Side-chain changes in a minibinder against endoribonuclease YbeY

The target is endoribonuclease YbeY from Pseudomonadota.

Target sequence: MAVSVEISISDSIESGEDDVPEPGLLQQWAAAAYLGEASAIVSIRVSSSAEIQQLNKDYRHKDKLTNVLSFPMQLPEDLEIDLSDDILGDIALCASVINDEAVQQSKSKEAHWAHMVVHGMLHLQGYDHISEADAAEMEQLEIDILEQLDFPDPYRVTETA

Starting binder sequence: SRPAEVGRELAAFIERDTSREGVRRELQRLLDKQGIGLDPISFNALFRLVMQAVKNGQANAEKLARLVAFVEQWPRTVEVKDR

Predicted structure:
């Protein structure tokens, strides 16, 4: 197995009634988005609105909600620890924002969640969308991975029925 | 120091139990005991580093203390999707 996916879910989500995909689905989607060959580890956190807003404020200095945050593992050389696995980092997913976005965009919740997981995984692997060229490359990878998972192109604009 | 106390006690625990669940629980307990508050992302990062140290035979008190201290002050890079 090329990637080990660790799942944690905020306590308020477990009691707060937001729809969250089964951990096995989150693991499947993350594994599909791993493009490397080495053994790797990723951690996925399903966050409440309050938690992700605090993380966004603490790490990006923006006191706002967001759908997904990705934290690449960037260890300094002076830490002096041997790593047996490639530690990709962490992905925080805000359940309420993702579910609301799916409704607003007329997407299935499962498809939108899978897109967020795939997007976060690509960030952990060094892809970005700062330039138009980088964005096009990253978006095409997302489309291809999601197609392999039997999900539609997330960037196709559709009119609300 | 608080990281040194965590490192010492965690190393002693690991001599008896190297299971992921056991180490996870004990790490959380020791951080709480020492009043070290980590957000969930930082806690998960620390836990992964501890388990790597265990796997590689590096889980001594001094190394674990350094991991705790490092994570407590770690300036993580973060990326976002807003669409």
């Amino acid at each position: 197995m090329a990637v080990s996916v660790e799942i944690s879910i905020s306590d308020s989500i477990e009691s707060g009634e937001d729809d969250v995909p089964e951990p096995g689905l989150l693991q499947q989607w993350a594994a599909a988005a791993y493009l490397g060959e080495a053994s790797a580890i990723v951690s996925i956190r399903v966050s409440s609105s309050a938690e992700i807003q605090q993380l966004n404020k603490d790490y990006r200095h923006k006191d706002k909600l967001t759908n997904v945050l990705s934290f690449p593992m960037q260890l300094p050389e002076d830490l002096e620890i041997d790593l047996s696995d490639d530690i990709l980092g962490d992905i925080a997913l805000c359940a309420s924002v993702i579910n609301d976005e799916a409704v607003q965009q007329s997407k299935s919740k499962e498809a939108h969640w899978a897109h967020m997981v795939v997007h976060g995984m690509l960030h952990l692997q060094g892809y970005d969308h700062i330039s138009e060229a980088d964005a096009a490359e990253m978006e095409q990878l997302e489309i291809d991975i999601l197609e392999q998972l039997d999900f539609p192109d997330p960037y196709r604009v559709t009119e609300t029925a | 120091s608080r990281p040194a106390e965590v490192g010492r006690e965690l190393a002693a625990f690991i001599e008896r139990d190297t299971s992921r669940e056991g180490v996870r629980r004990e790490l959380q307990r020791l951080l709480d005991k020492q009043g070290i508050g980590l957000d969930p992302i930082s806690f998960n990062a620390l836990f992964r580093l501890v388990m790597q140290a265990v796997k590689n035979g590096q889980a001594n008190a001094e190394k674990l203390a350094r991991l705790v201290a490092f994570v407590e002050q770690w300036p993580r890079t973060v990326e976002v999707k807003d669409r």

All structures here are predicted, and every binding outcome is computed from them rather than measured.

Design 1 makes the binder mutations Leu49→Lys and Gln52→Ile, and the predicted effect is unfavorable for binding. Lys49 still lies against target Leu75 and adds Met73, but places a charge among nonpolar groups. Ile52 keeps the packing on target Leu83 and Ile87 while losing glutamine's hydrogen bonds to Ser84 and Asp85. Either change could be costly, and the starting sequence remains the working design.

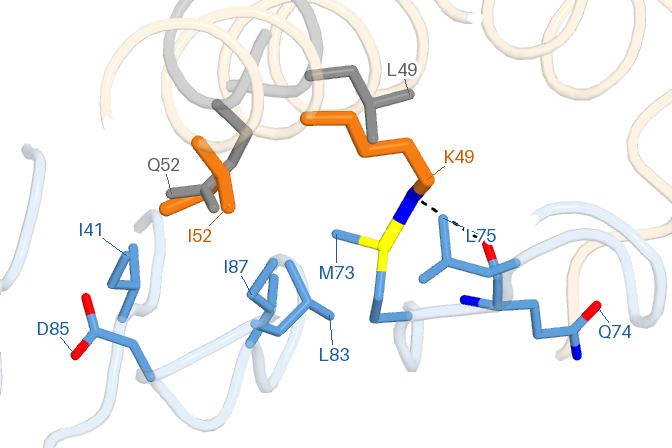
Gln52→Ile and Leu49→Lys near target Met73, Leu75, Leu83, Asp85 and Ile87, with old side chains gray, new ones orange and target residues blue. Each close-up shows one of several predicted models, with close polar atoms joined by dashes; only those that persist from model to model count as bonds in the text.

Design 2 carries Asn44→Ser and Ala53→Ile, and predicted binding rises. Asn44 only grazes the target, whereas the shorter serine hydrogen-bonds to target Ser43 and Asp90. Ile53 rests against target Ile81, which alanine hardly reaches. Their contributions are not separated here, and both enter the working design.

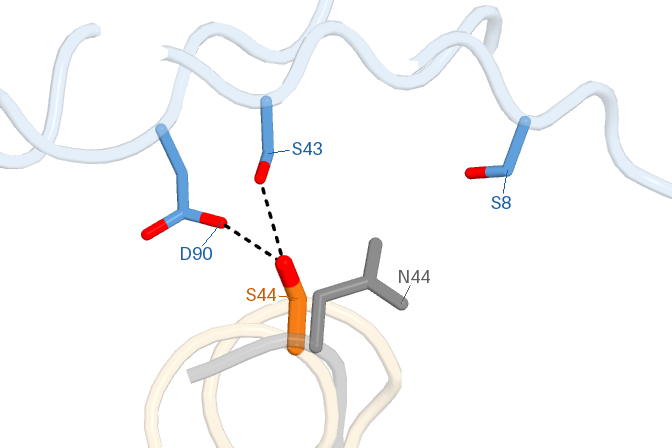
Asn44→Ser with target Ser8, Ser43 and Asp90.

In the presence of Ile41→Phe and Ile53→Phe, in design 3, modelled binding appears greatly diminished. Phe41 keeps isoleucine's partners, target Leu55, Phe71 and Asp90, and adds Arg45 and Ala92. Phe53 leaves target Ile81 for Leu79, Asp82 and Leu83. Meanwhile, binder Ser44 loses its hydrogen bond to target Asp90, suggesting that the bulky rings make their contacts at the expense of their neighbors. Neither is kept.

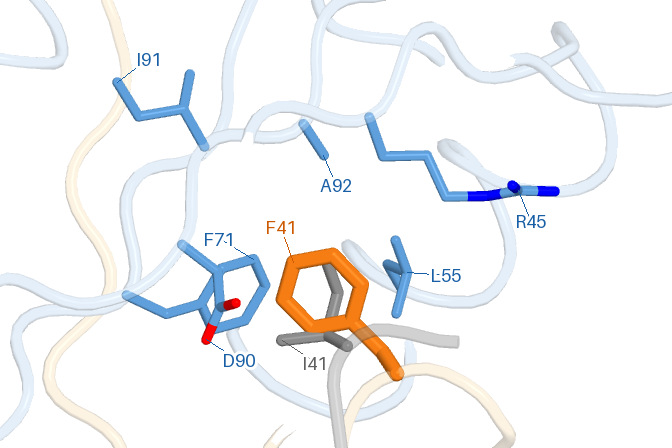
Ile41→Phe with target Arg45, Leu55, Phe71, Asp90 and Ala92.

In design 4, Ile41→Met and Phe70→Ser leave a binder predicted to be much weaker. Methionine covers roughly the same surface as isoleucine, though with a more flexible chain. Phe70 lies across target Leu75, Pro76 and Leu79, a hydrophobic patch that the small, polar serine scarcely reaches. Uncovering it is a likely cost, although methionine may share the blame. The working design is unchanged.

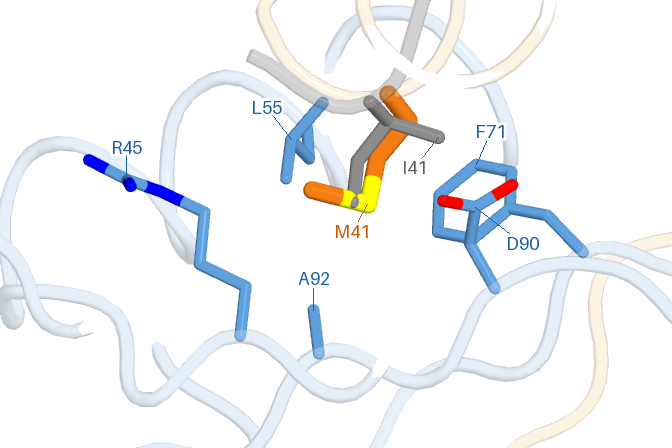
Ile41→Met with target Arg45, Leu55, Phe71 and Asp90.

Design 5, with Arg48→His and Asp82→Ala, is predicted to have higher affinity than the working design. His48 trades arginine's salt bridge to target Glu6 for a hydrogen bond, gives up the bond to Ser43, and packs against the target's Ile41 and Ile87. Ala82 largely withdraws from target His129. A compact ring at position 48 may suit this partly nonpolar surface, though removing the tail's aspartate could also help. Both mutations are carried forward.

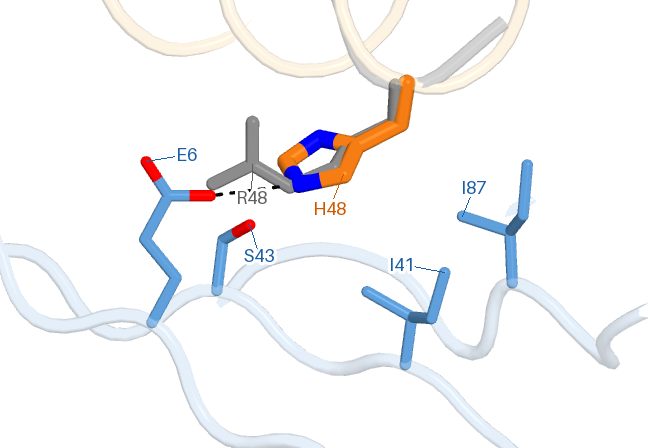
Arg48→His with target Glu6, Ile41, Ser43 and Ile87.

The computed effect of Ser44→Leu and Glu79→Ser on binding, in design 6, is negative. Leucine touches target Ser8 and Arg45 but has no hydroxyl to bond with Ser43 and Asp90. Ser79 retains the backbone hydrogen bond to target Ser70 and the contact with His123, but loses Pro72. Binder His48 also loses its bond to target Glu6. The missing polar contacts plausibly contribute, and the pair is set aside.

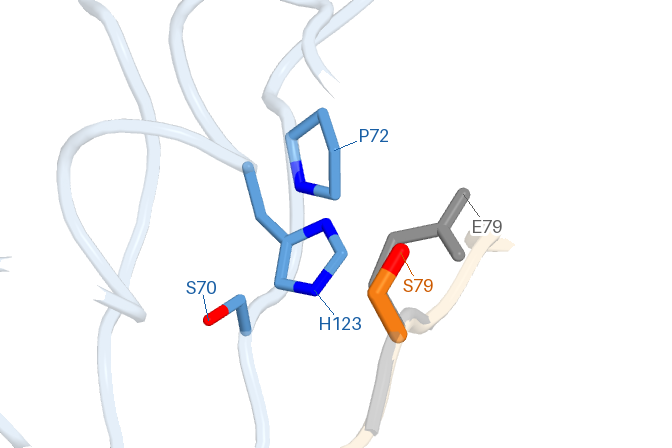
Glu79→Ser with target Ser70, Pro72 and His123.

Design 7 introduces Ile41→His and Ser44→Tyr, and the predicted effect is highly unfavorable for binding. The binder cannot be placed reliably on the target, so there are no new contacts to interpret. A polar ring may be a poor partner for target Leu55 and Phe71, and tyrosine may be too large for serine's place beside Ser43 and Asp90. The working design stands.

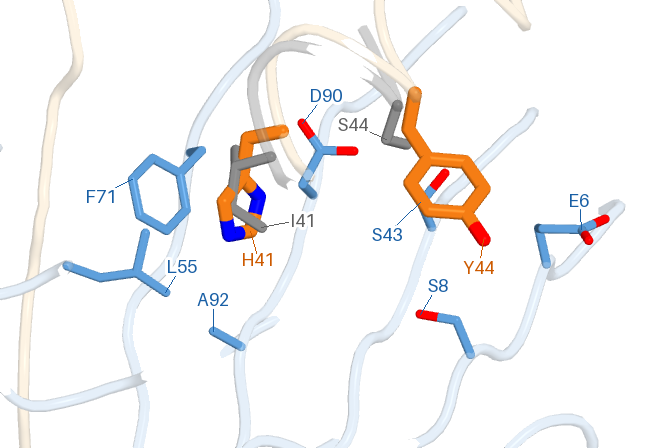
Ile41→His and Ser44→Tyr with target Ser43, Leu55, Phe71 and Asp90.

Given Asn56→Tyr and Arg76→Ile, in design 8, predicted binding drops sharply. Tyr56 keeps a hydrogen bond to target Ser84 but loses the one to the backbone of target Asp82. Arg76 packs against target Tyr59 and Phe71, bonds to the Phe71 backbone and forms a salt bridge with Asp90. Isoleucine, shorter and uncharged, merely brushes target Pro72. That looks like the larger loss, though it is not tested alone, and both mutations are dropped.

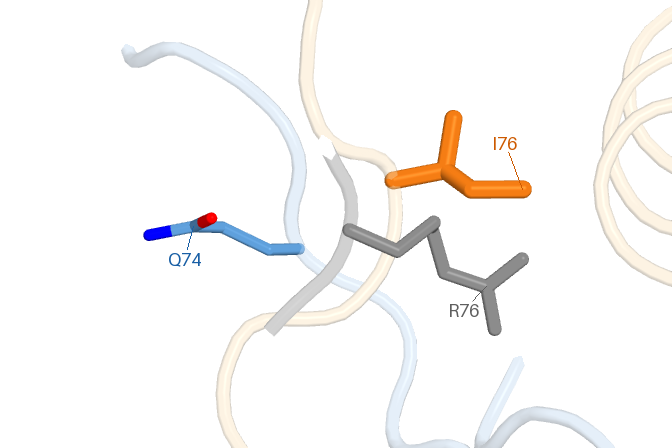
Arg76→Ile near target Gln74, with the old binder laid onto the new pose.

With Arg24→Asn and His48→Ile, in design 9, modelled binding appears essentially unaffected. Neither residue at binder position 24 holds a steady contact here. Ile48 packs against the same target residues as histidine, Glu6, Ile41 and Ile87, without the hydrogen bond, which suggests that packing matters more than that bond. The working design retains Arg24 and His48.

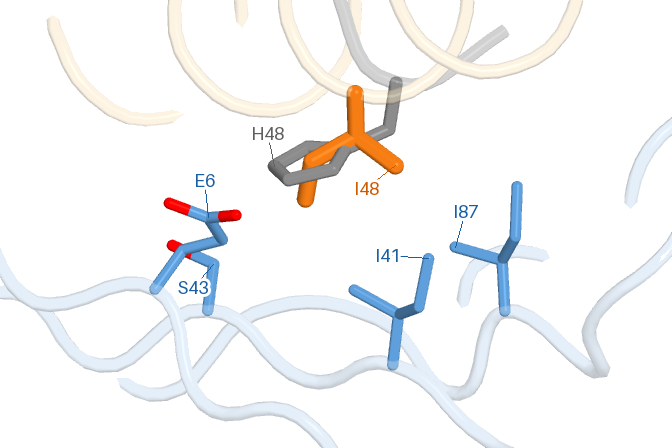
His48→Ile with target Glu6, Ile41, Ser43 and Ile87.

In design 10, Ile53→Ala and Arg83→Asn yield a binder predicted to be stronger. Restoring alanine gives up most of that position's contact with target Ile81, which binder Leu49 now reaches. Arg83 has no steady partner, whereas Asn83 hydrogen-bonds to target Asn67 and His119 and touches Val68. The tail also shifts, so that binder Lys81 takes over from Glu79 in pairing with the backbone of target Ser70. Anchoring the chain's end is a plausible source of the gain, and both mutations join the working design.

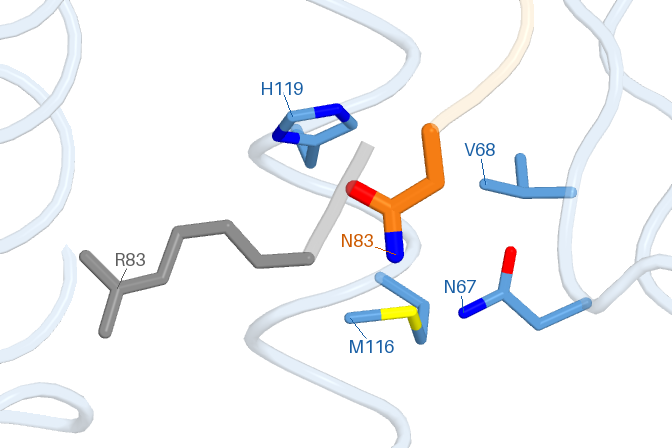
Arg83→Asn with target Asn67, Val68, Met116 and His119, the old binder being laid onto the new pose.

Design 11 brings Ala53→Val and Leu67→His, which are expected to reduce affinity greatly relative to the working design. Val53 finds no lasting contact. Leu67 sits against target Leu79 and Ile81, while histidine keeps only Ile81. Its polar ring probably suits these aliphatic side chains poorly, and binder Asn56 and Gln58 also lose contacts with target Asp82. Neither mutation is retained.

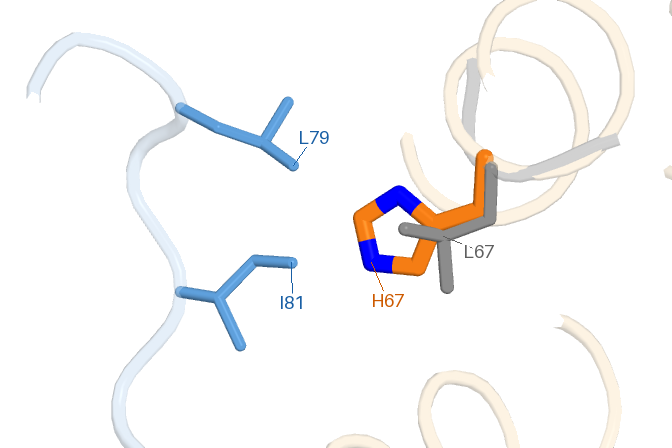
Leu67→His with target Leu79 and Ile81.

The predicted effect of Ile41→Met and Lys81→Ala on binding, in design 12, is negative. Met41 gains target Arg45 and Ala92 but loses Tyr59. Ala81 touches target Val68 in place of His123, and the backbone bond to Ser70 disappears. Since alanine has the same backbone groups as lysine, the tail has presumably moved. Either mutation may be responsible, and the working design stays as it is.

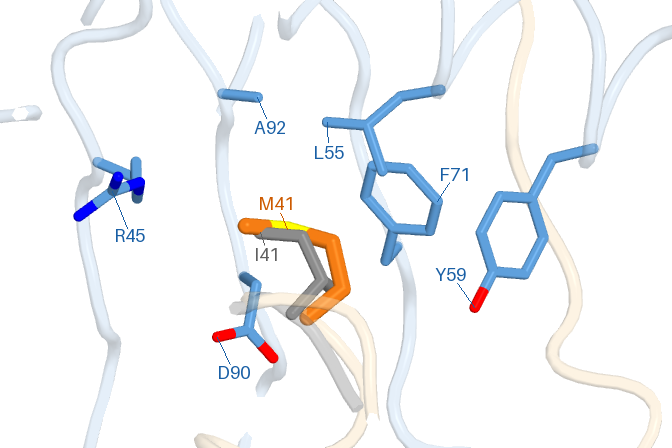
Ile41→Met with target Arg45, Leu55, Tyr59, Phe71 and Ala92.

Design 13 combines Ala53→Leu and Phe70→Leu, with a computed effect that is unfavorable for binding. Leu53 packs against target Ile81 more fully than alanine does. Leu70 holds on to target Pro76 and Leu79 but misses Leu75. Together with the earlier serine variant, this suggests that the patch needs a broad side chain as well as a hydrophobic one. The pair is not kept.

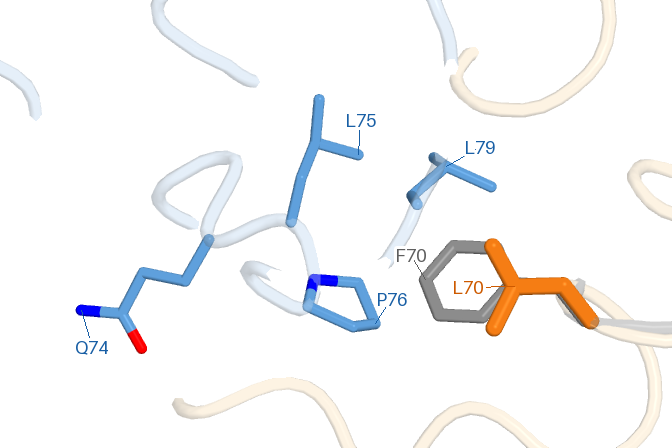
Phe70→Leu with target Leu75, Pro76 and Leu79.

Given Leu67→Trp and Pro75→Lys, in design 14, predicted binding stays about level. Tryptophan covers target Leu79 and Ile81 as leucine does, so there seems to be room for a large hydrophobic group. Lys75 keeps proline's contact with target Tyr59 and adds a salt bridge to Asp58. Hydrogen bonds lost elsewhere, to target Glu6 and Asp82, may offset this. The working design is unchanged.

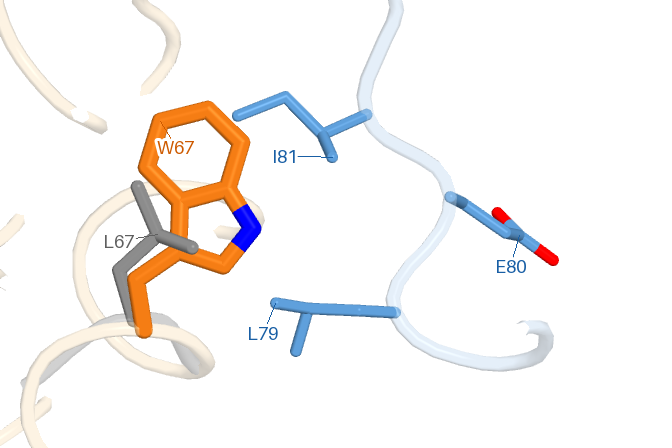
Leu67→Trp with target Leu79, Glu80 and Ile81.

In the presence of Lys63→Met and Pro75→Met, in design 15, modelled binding appears enhanced. Lys63 hydrogen-bonds to the backbone of target Leu79 and Glu80, whereas methionine lies against Ile81, extending the nonpolar contact there. Met75 has less contact with target Tyr59 than proline has, so its own contacts do not explain a gain. Removing proline may instead relax the helix, where neighboring Trp74 now meets target Phe71. Both mutations are carried forward.

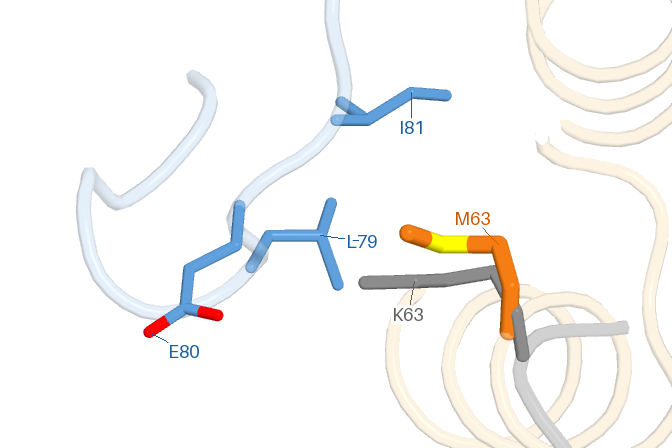
Lys63→Met with target Leu79, Glu80 and Ile81.

In design 16, Ile41→Gln and Ala82→Leu leave a binder predicted to be far weaker. Gln41 still touches target Leu55, Phe71 and Asp90. Leu82 keeps alanine's contacts with target Arg60 and His123 and adds Thr66. These contacts alone do not explain the drop. Burying an amide against hydrophobic residues may be costly, and binder Trp74 also loses its hydrogen bond to the backbone of target Pro72. Neither mutation is adopted.

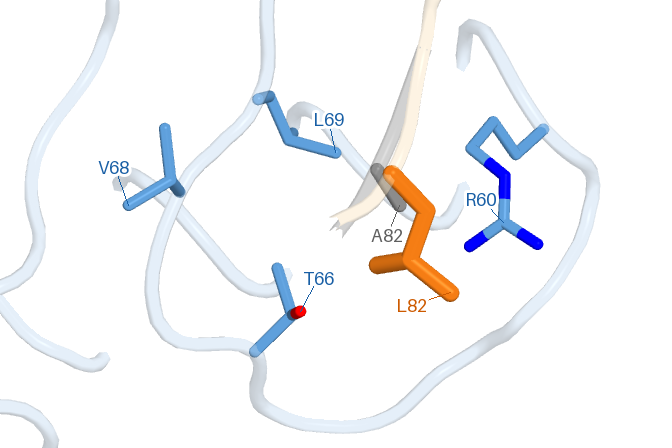
Ala82→Leu with target Arg60, Thr66, Val68 and Leu69.

The best overall is design 15, which is predicted to bind far better than the start and has a confidently modelled interface. It carries Asn44→Ser, Arg48→His, Lys63→Met, Pro75→Met, Asp82→Ala and Arg83→Asn.

Final binder sequence: SRPAEVGRELAAFIERDTSREGVRRELQRLLDKQGIGLDPISFSALFHLVMQAVKNGQANAEMLARLVAFVEQWMRTVEVKAN

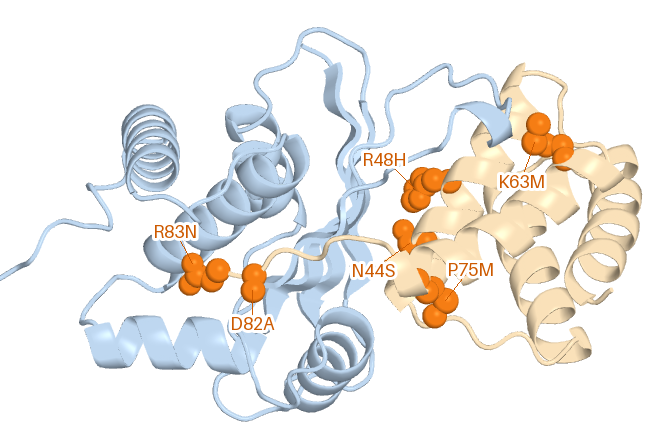
The whole final complex, with the target pale blue, the binder pale orange and side chains that differ from the start as orange spheres.

The predictions favor a binder that covers two hydrophobic areas, although paired mutations make each positional preference an inference. Against target Leu55 and Phe71 they favor isoleucine at binder position 41, since every design with phenylalanine, methionine, histidine or glutamine there fares worse. Along target Met73 to Ile81 they favor leucine at binder position 49, methionine at 63, leucine or tryptophan at 67 and phenylalanine at 70. Alanine is enough at 53.

Around these areas, the predictions favor a small hydrogen-bonding serine at binder position 44, histidine or isoleucine for packing at 48, and the amides of Gln52 and Asn56 facing the target loop from Asp82 to Asp85. The binder's tail does best with its backbone paired to target Ser70 and a terminal asparagine beside target Asn67 and His119. Binder Arg76 appears valuable before the tail shifts, though it is absent from the final interface. The changes to avoid are polar or charged groups on the hydrophobic areas, bulk at 44, a smaller side chain at 70, and added contacts that disturb those already in place.